Student: The surface this nanobody covers is mostly strands with adjoining loops, mixing hydrophobic and polar side chains. It belongs to large ribosomal subunit protein bL21 from Bacteroidota.

Target: MYVIVEIAGFQYKVYQDRFVYIPRLKQKEGENVTFNRVLLLERSGDVTIGTPFIKKIQVIGKVLSHIKSDKIIVFKKKRRKGYQIKQGHRQKLTKLKIISINME

Starting binder: EVQLVESGGGLVQPGGSLRLSCTASGMISSDYIGGWYRQAPGNQRELAATIWGPRTTKYADSVKGRFTISRDKNTVYLQMNSLKPEDTAVYYCHLLLIPEGGPGGSYWGQGTQVTVSS

Computed backbone of the complex, before any changes:
Amino acid sequence: MYVIVEIAGFQYKVYQDRFVYIPRLKQKEGENVTFNRVLLLERSGDVTIGTPFIKKIQVIGKVLSHIKSDKIIVFKKKRRKGYQIKQGHRQKLTKLKIISINME
Amino acid sequence: EVQLVESGGGLVQPGGSLRLSCTASGMISSDYIGGWYRQAPGNQRELAATIWGPRTTKYADSVKGRFTISRDKNTVYLQMNSLKPEDTAVYYCHLLLIPEGGPGGSYWGQGTQVTVSS
């Protein structure tokens, strides 16, 4: 059983008891968060797809930690006049454990 | 970056048929939820059809039995039969990428006009 859930404008394929990295949430470590924007449910070979969301399904996640990713993109390119410098920044992420997928 | 190119729109008489195609530029290695939305002037954009995998489909009630969504690799099709004047709209392709373990992006086509009139 898995669901496809929209979190912060992105789609995640999630399974109970697994974790995902998502954009930083405001909730503190140890807090639960509920997500209701479920796009698809797969259950024992049966697939339900929403239009765009399936009603009466919620995903409960637990905030495990807040982290920053390190991604530095330094791009120096000597052409006649075209120096390009692109600095990366650290993305603020939340490690979220999927505790349950509840269907009413 | 993924860009979507729609084709197949045009002017057709009532009762006619059109086949829309939406091809993602480049190679998509992720699975995806594909969809066709439409927007008539003065209305909100609405879902007409959606597809996941080869056989999971869902349709708006207004198009059931007349429209068929399908996919092949990076291309999503919408076969539109028995077209009515109320089907006149700009049709937008929509792909939601679903990679394993990571975030998926949302991508829209530029839209293709379908006009049903005598």

Tutor: The complexes are computer models, and the binding outcomes are predictions drawn from them, not measurements. Numbering is sequential, not an antibody scheme. Initially, the binder's CDR2 lies against target Ile4, Leu40, Val47 and Ile49, while CDR3 follows target Phe10 through Lys13. The best design so far is our reference.

Student: Rate binder glutamate 100 to glutamine, glycine 104 to tyrosine and glycine 105 to asparagine: helps, hurts or neutral?

Tutor: Hurts, by prediction. In the reference, Glu100 forms a salt bridge with target Lys13, and both glycine backbones hydrogen-bond to target Gln11. The variant has no reliable pose; lost charge or crowding could be responsible.

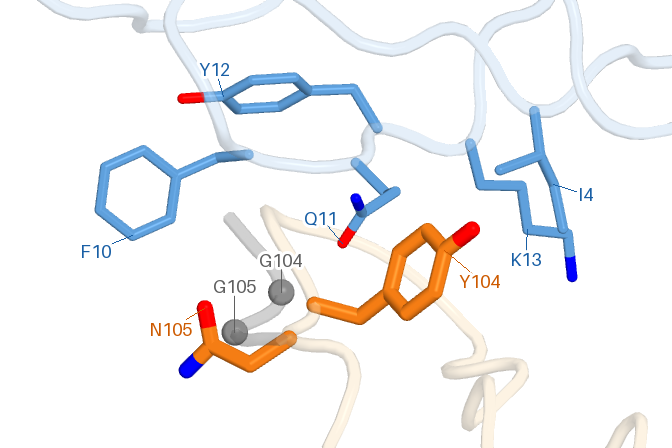
Glycine 104 to tyrosine and glycine 105 to asparagine, old side chains gray and new orange, with target Ile4 and Phe10 through Lys13 in blue. The close-ups each come from a single predicted structure, whose polar contacts are dashed; the text counts only contacts that most of the models share.

Student: Does proline 103 to valine improve binding?

Tutor: No, predicted binding worsens. Pro103 rests against target Phe10 and Tyr12. The variant cannot be placed confidently, but proline's ring plausibly suits those aromatics and shapes the loop.

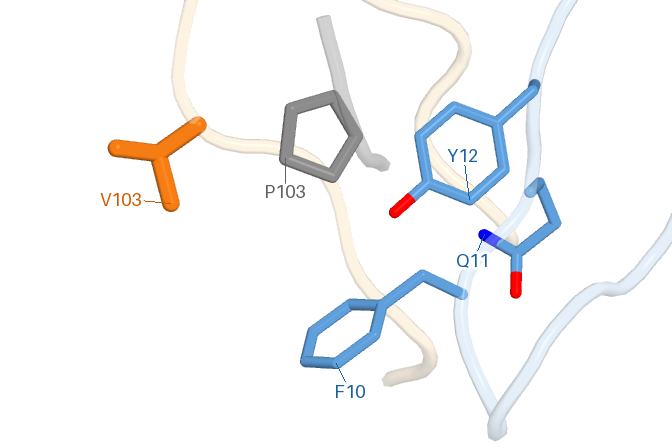
Proline 103 to valine, overlaid on the reference pose, by target Phe10, Gln11 and Tyr12.

Student: Is binding diminished or enhanced with threonine 56 to valine, glycine 102 to tyrosine and glycine 105 to alanine?

Tutor: Diminished, as modelled. Thr56 contacts target Val47 and Ile49, Gly102 grazes target Gln11 and Tyr12, and Gly105 bonds to that glutamine. The new contacts are uncertain, leaving the cause open.

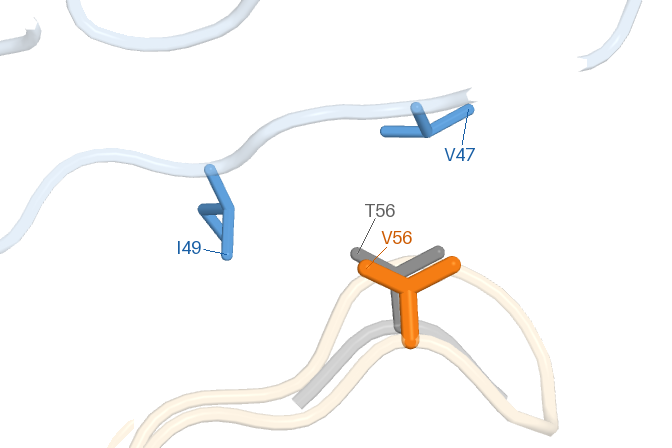
Threonine 56 to valine, by target Val47 and Ile49.

Student: Would arginine 55 to tyrosine, leucine 97 to phenylalanine and serine 106 to alanine make a stronger or weaker candidate?

Tutor: Weaker, the prediction suggests, with no dependable pose. Arg55 has no steady partner and the other two only brush target Gln11, so contacts don't explain this.

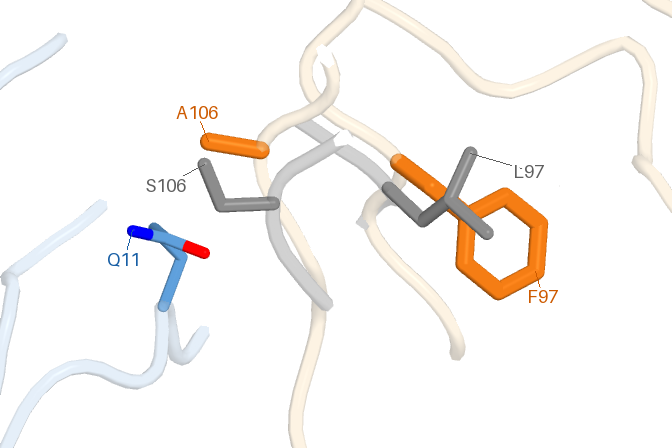
Serine 106 to alanine and leucine 97 to phenylalanine, by target Gln11.

Student: Would arginine 55 to lysine, isoleucine 98 to lysine and glycine 102 to alanine tighten or loosen the grip?

Tutor: Loosen it, in the model, leaving the pose unsettled. Only Ile98 has substantial reference contacts, with target Ile4, Gln11 and Lys13. A positive charge may sit poorly between a hydrophobic residue and a lysine.

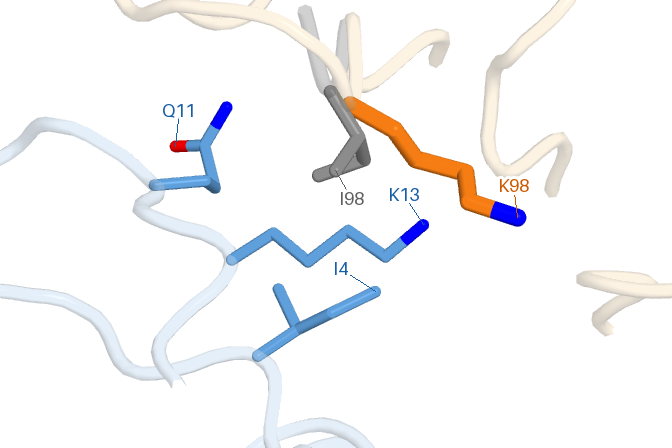
Isoleucine 98 to lysine, overlaid on the reference pose, by target Ile4, Gln11 and Lys13.

Student: Would you keep or drop threonine 56 to tryptophan, lysine 58 to serine, leucine 96 to tryptophan and glycine 101 to serine?

Tutor: Keep them; predicted binding improves, making this the reference. Trp96 retains target Gln11 and Leu39 and adds Pro52. Trp56 keeps target Val47 but trades Ile49 for Asp46. Ser58 only skims target Ile49 and Thr51, where lysine packs, and position 101 still lacks a steady partner. No single replacement can take the credit.

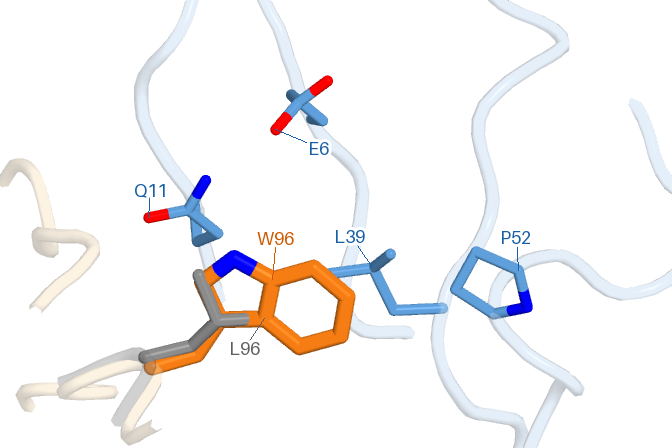
Leucine 96 to tryptophan, by target Glu6, Gln11, Leu39 and Pro52.

Student: Rate tryptophan 96 to methionine: helps, hurts or neutral?

Tutor: Helps greatly, by prediction, and becomes the reference. Met96 keeps target Gln11 and Leu39 but gives up Pro52, and binder Ile33 loses its packing against target Leu40. However, the Leu97 and Gly104 backbones gain hydrogen bonds to target Gln11, and Ile98 gains contact with target Lys13. A slimmer, flexible side chain probably lets CDR3 settle better.

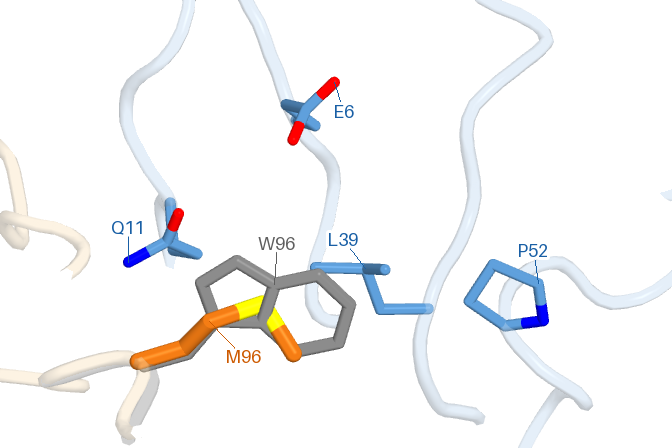
Tryptophan 96 to methionine, by target Glu6, Gln11, Leu39 and Pro52.

Student: Does leucine 97 to isoleucine improve binding?

Tutor: No, it is predicted to bind worse. Binder positions 97, 104 and 105 each lose a backbone hydrogen bond to target Gln11, although Trp56 gains target Gly45. Branching closer to the backbone may distort the loop.

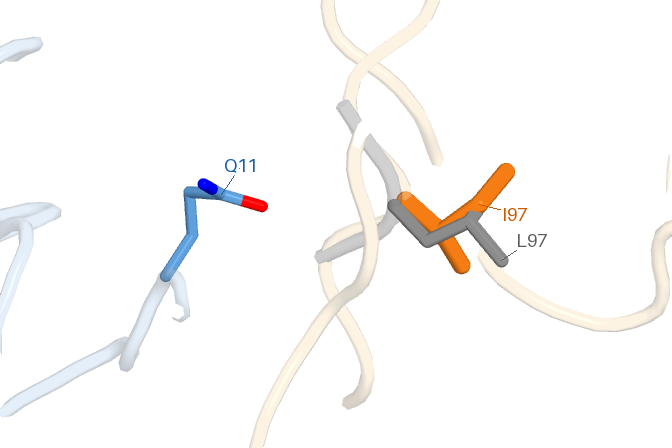
Leucine 97 to isoleucine, by target Gln11.

Student: Is binding diminished or enhanced with serine 58 to asparagine, methionine 96 to glutamine, leucine 97 to phenylalanine and glycine 104 to threonine?

Tutor: Sharply diminished, as computed, with no trustworthy pose. Ser58 touches target Ile49, while the other three engage target Gln11, so that cluster may be disrupted. Glutamine is also a more polar neighbour for target Leu39.

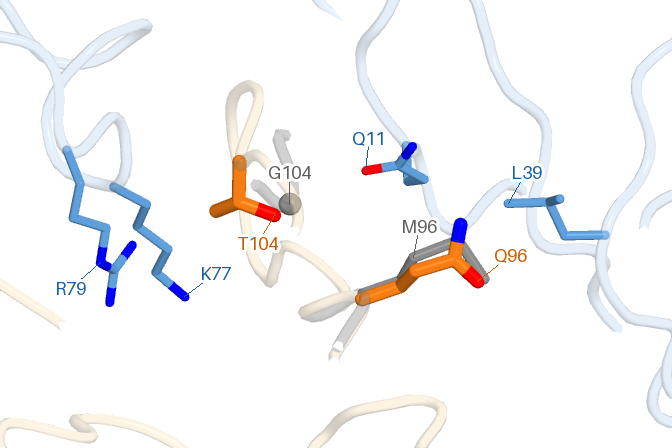
Glycine 104 to threonine and methionine 96 to glutamine, by target Gln11 and Leu39.

Student: Stronger or weaker with tryptophan 52 to leucine, arginine 55 to aspartate and methionine 96 to arginine?

Tutor: Much weaker, the model suggests, and its placement is unclear. Trp52 spans target Ile4, Leu40, Val47 and Ile49, which leucine probably covers less well. Arg96 would bring charge beside target Leu39, while Arg55 has no steady contact to lose.

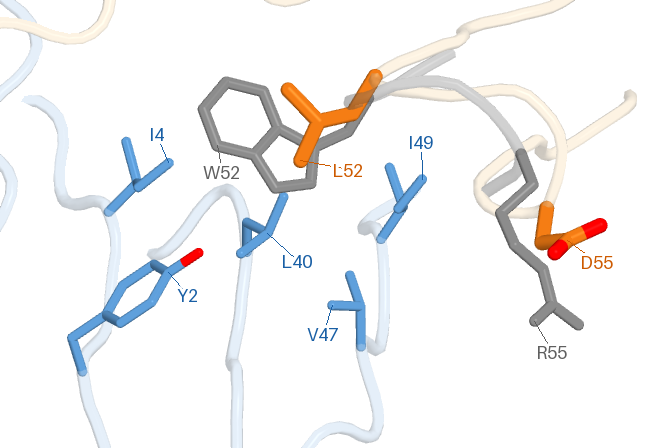
Tryptophan 52 to leucine and arginine 55 to aspartate, overlaid on the reference pose, by target Ile4, Leu40, Val47 and Ile49.

Student: Would isoleucine 33 to tyrosine, tryptophan 52 to leucine and glycine 104 to asparagine tighten or loosen the grip?

Tutor: Loosen it considerably, by prediction. Ile33 only grazes target Ile4, Leu39 and Leu40, whereas Trp52 packs broadly and Gly104 bonds to target Gln11. Those two are likelier causes, but no convincing pose shows it.

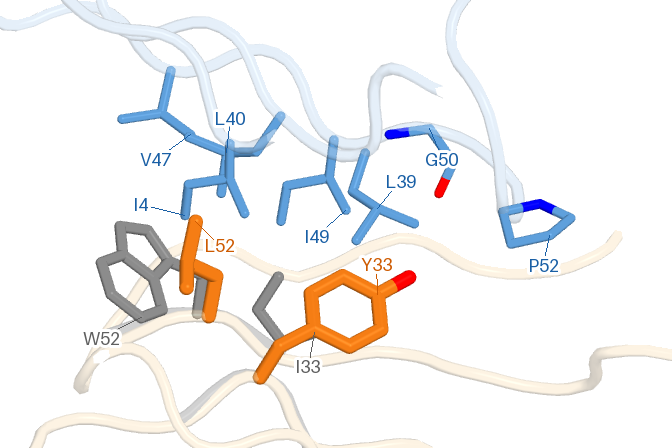
Tryptophan 52 to leucine and isoleucine 33 to tyrosine, overlaid on the reference pose, by target Ile4, Leu39, Leu40 and Ile49.

Student: Keep or drop isoleucine 33 to phenylalanine, tryptophan 56 to tyrosine and glycine 105 to arginine?

Tutor: Keep them; modelled binding improves, giving a new reference. Phe33 packs against target Ile4, Leu39, Leu40 and Ile49, and Ser58 gains a hydrogen bond to target Thr51. Tyr56 holds target Val47, but it and Thr50 lose target Ile49. Binder positions 97 and 105 lose their bonds to target Gln11, and Ile98 its packing there. Filling the hydrophobic patch may outweigh these losses, though phenylalanine is not tested alone.

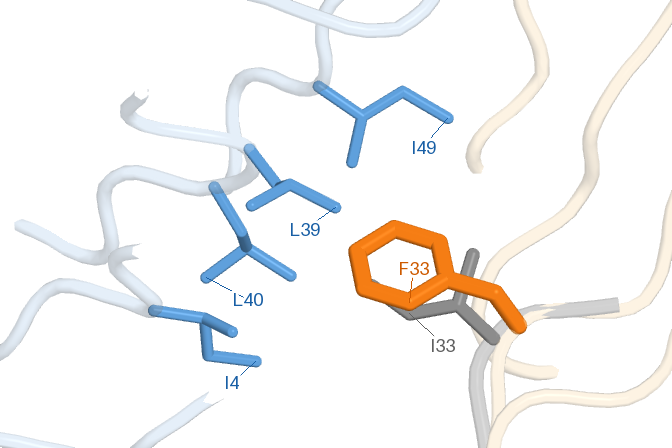
Isoleucine 33 to phenylalanine, by target Ile4, Leu39, Leu40 and Ile49.

Student: Rate isoleucine 98 to arginine: helps, hurts or neutral?

Tutor: Hurts badly, by prediction, and no clear pose emerges. Ile98 sits against target Ile4; arginine probably spoils that hydrophobic contact and may repel nearby target Lys13.

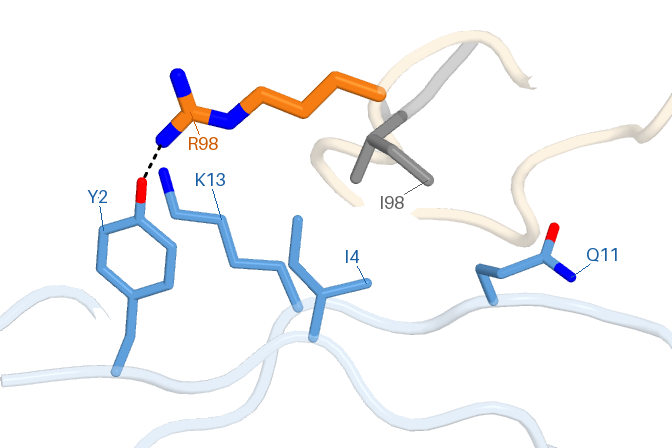
Isoleucine 98 to arginine, by target Tyr2, Ile4, Gln11 and Lys13.

Student: Do tyrosine 56 to valine, tyrosine 59 to leucine, isoleucine 98 to valine and proline 103 to phenylalanine improve binding?

Tutor: No, computed binding falls. Val56 adds target Ile49, Val98 adds target Gln11 through Lys13, and Glu100 gains target Tyr15. Positions 59 and 103 keep their partners, while Met96 loses target Leu39. That loss or proline's missing rigidity may matter, but the contacts give no clear explanation.

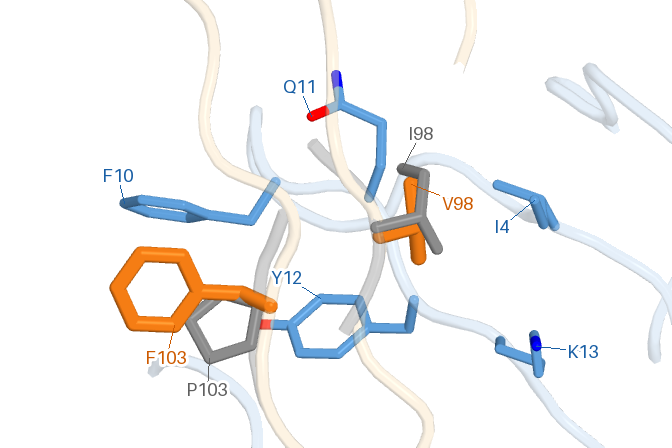
Isoleucine 98 to valine and proline 103 to phenylalanine, by target Ile4 and Phe10 through Lys13.

Student: Is binding diminished or enhanced with aspartate 31 to asparagine, tyrosine 56 to methionine, isoleucine 98 to arginine and glycine 104 to alanine?

Tutor: Greatly diminished in the model, with placement uncertain. Arg98 is already damaging alone. The others put at risk Asp31's salt bridge to target Lys13, Tyr56's contact with target Val47 and Gly104's bond to target Gln11.

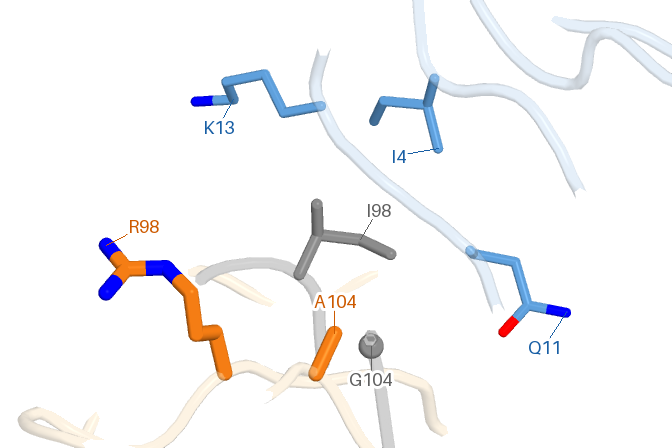
Isoleucine 98 to arginine and glycine 104 to alanine, overlaid on the reference pose, by target Ile4, Gln11 and Lys13.

Student: Stronger or weaker with tyrosine 56 to isoleucine, proline 103 to lysine and serine 106 to tryptophan?

Tutor: Weaker, the prediction suggests. Ile56 adds target Ile49, Lys103 keeps target Phe10 and Tyr12, and Trp106 now leans on target Phe10 and Gln11. But Phe33 loses target Ile4. Perhaps the added contacts cannot offset that loss and a looser loop.

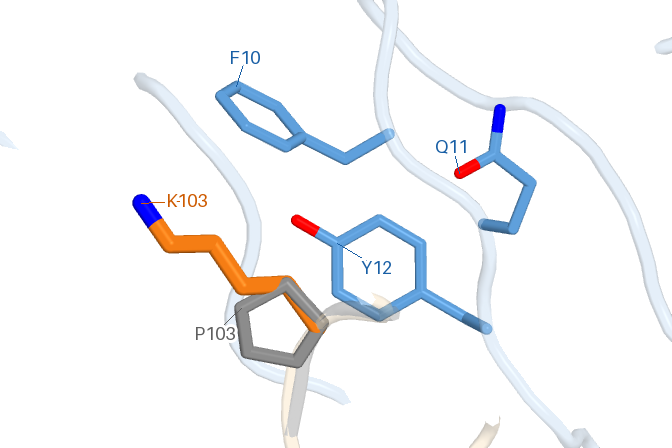
Proline 103 to lysine, by target Phe10, Gln11 and Tyr12.

Student: Would tyrosine 56 to arginine, threonine 57 to lysine, serine 58 to glycine and glycine 104 to valine tighten or loosen the grip?

Tutor: Loosen it greatly, as modelled, with no credible pose. Tyr56 covers target Val47, and Thr57 merely brushes target Ile49. Removing Ser58's side chain could cost its contacts with target Ile49 and Thr51, while Val104 may strain the backbone pairing with target Gln11.

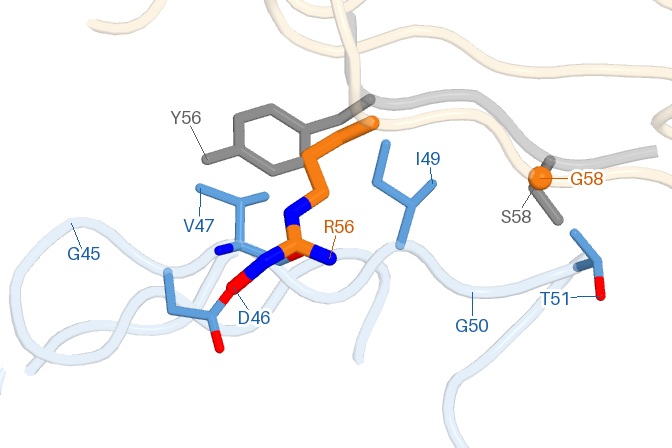
Tyrosine 56 to arginine and serine 58 to glycine, by target Val47, Ile49 and Thr51.

Student: Which design is best overall?

Tutor: The reference carrying Phe33, Tyr56, Ser58, Met96, Ser101 and Arg105. It has a confidently modelled interface and is predicted to bind far better than the start.

Final binder: EVQLVESGGGLVQPGGSLRLSCTASGMISSDYFGGWYRQAPGNQRELAATIWGPRYTSYADSVKGRFTISRDKNTVYLQMNSLKPEDTAVYYCHLMLIPESGPGRSYWGQGTQVTVSS

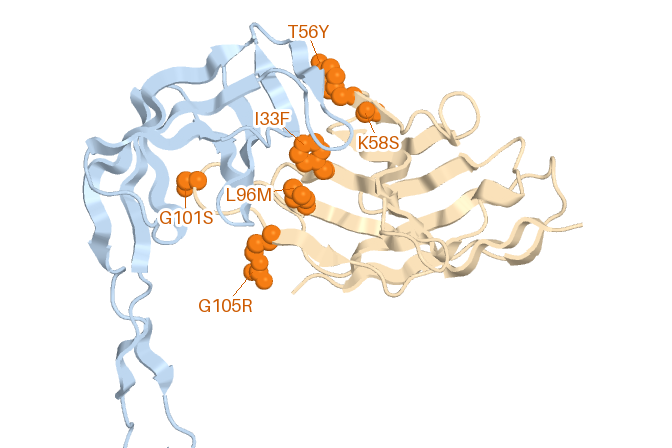
The final complex, target pale blue and binder pale orange, with side chains that differ from the start as orange spheres.

Student: What does this target want from a binder?

Tutor: The predictions favor aromatic Phe33 and Trp52 over target Ile4, Leu40 and Ile49, flexible Met96 against target Leu39, and hydrophobic Ile98 against target Ile4. They favor Pro103 beside target Phe10 and Tyr12, with Gly104 pairing backbones with target Gln11. Around these, acidic Asp31 and Glu100 meet target Lys13, Tyr56 covers target Val47, and Ser58 bonds to target Thr51.

Single replacements argue against arginine at binder position 98, isoleucine at 97 and valine at 103, and prefer methionine to tryptophan at 96. Replacing Trp52 or Gly104 also looks unfavorable, though that evidence comes only from combinations. Extra contacts alone do not ensure better predicted binding.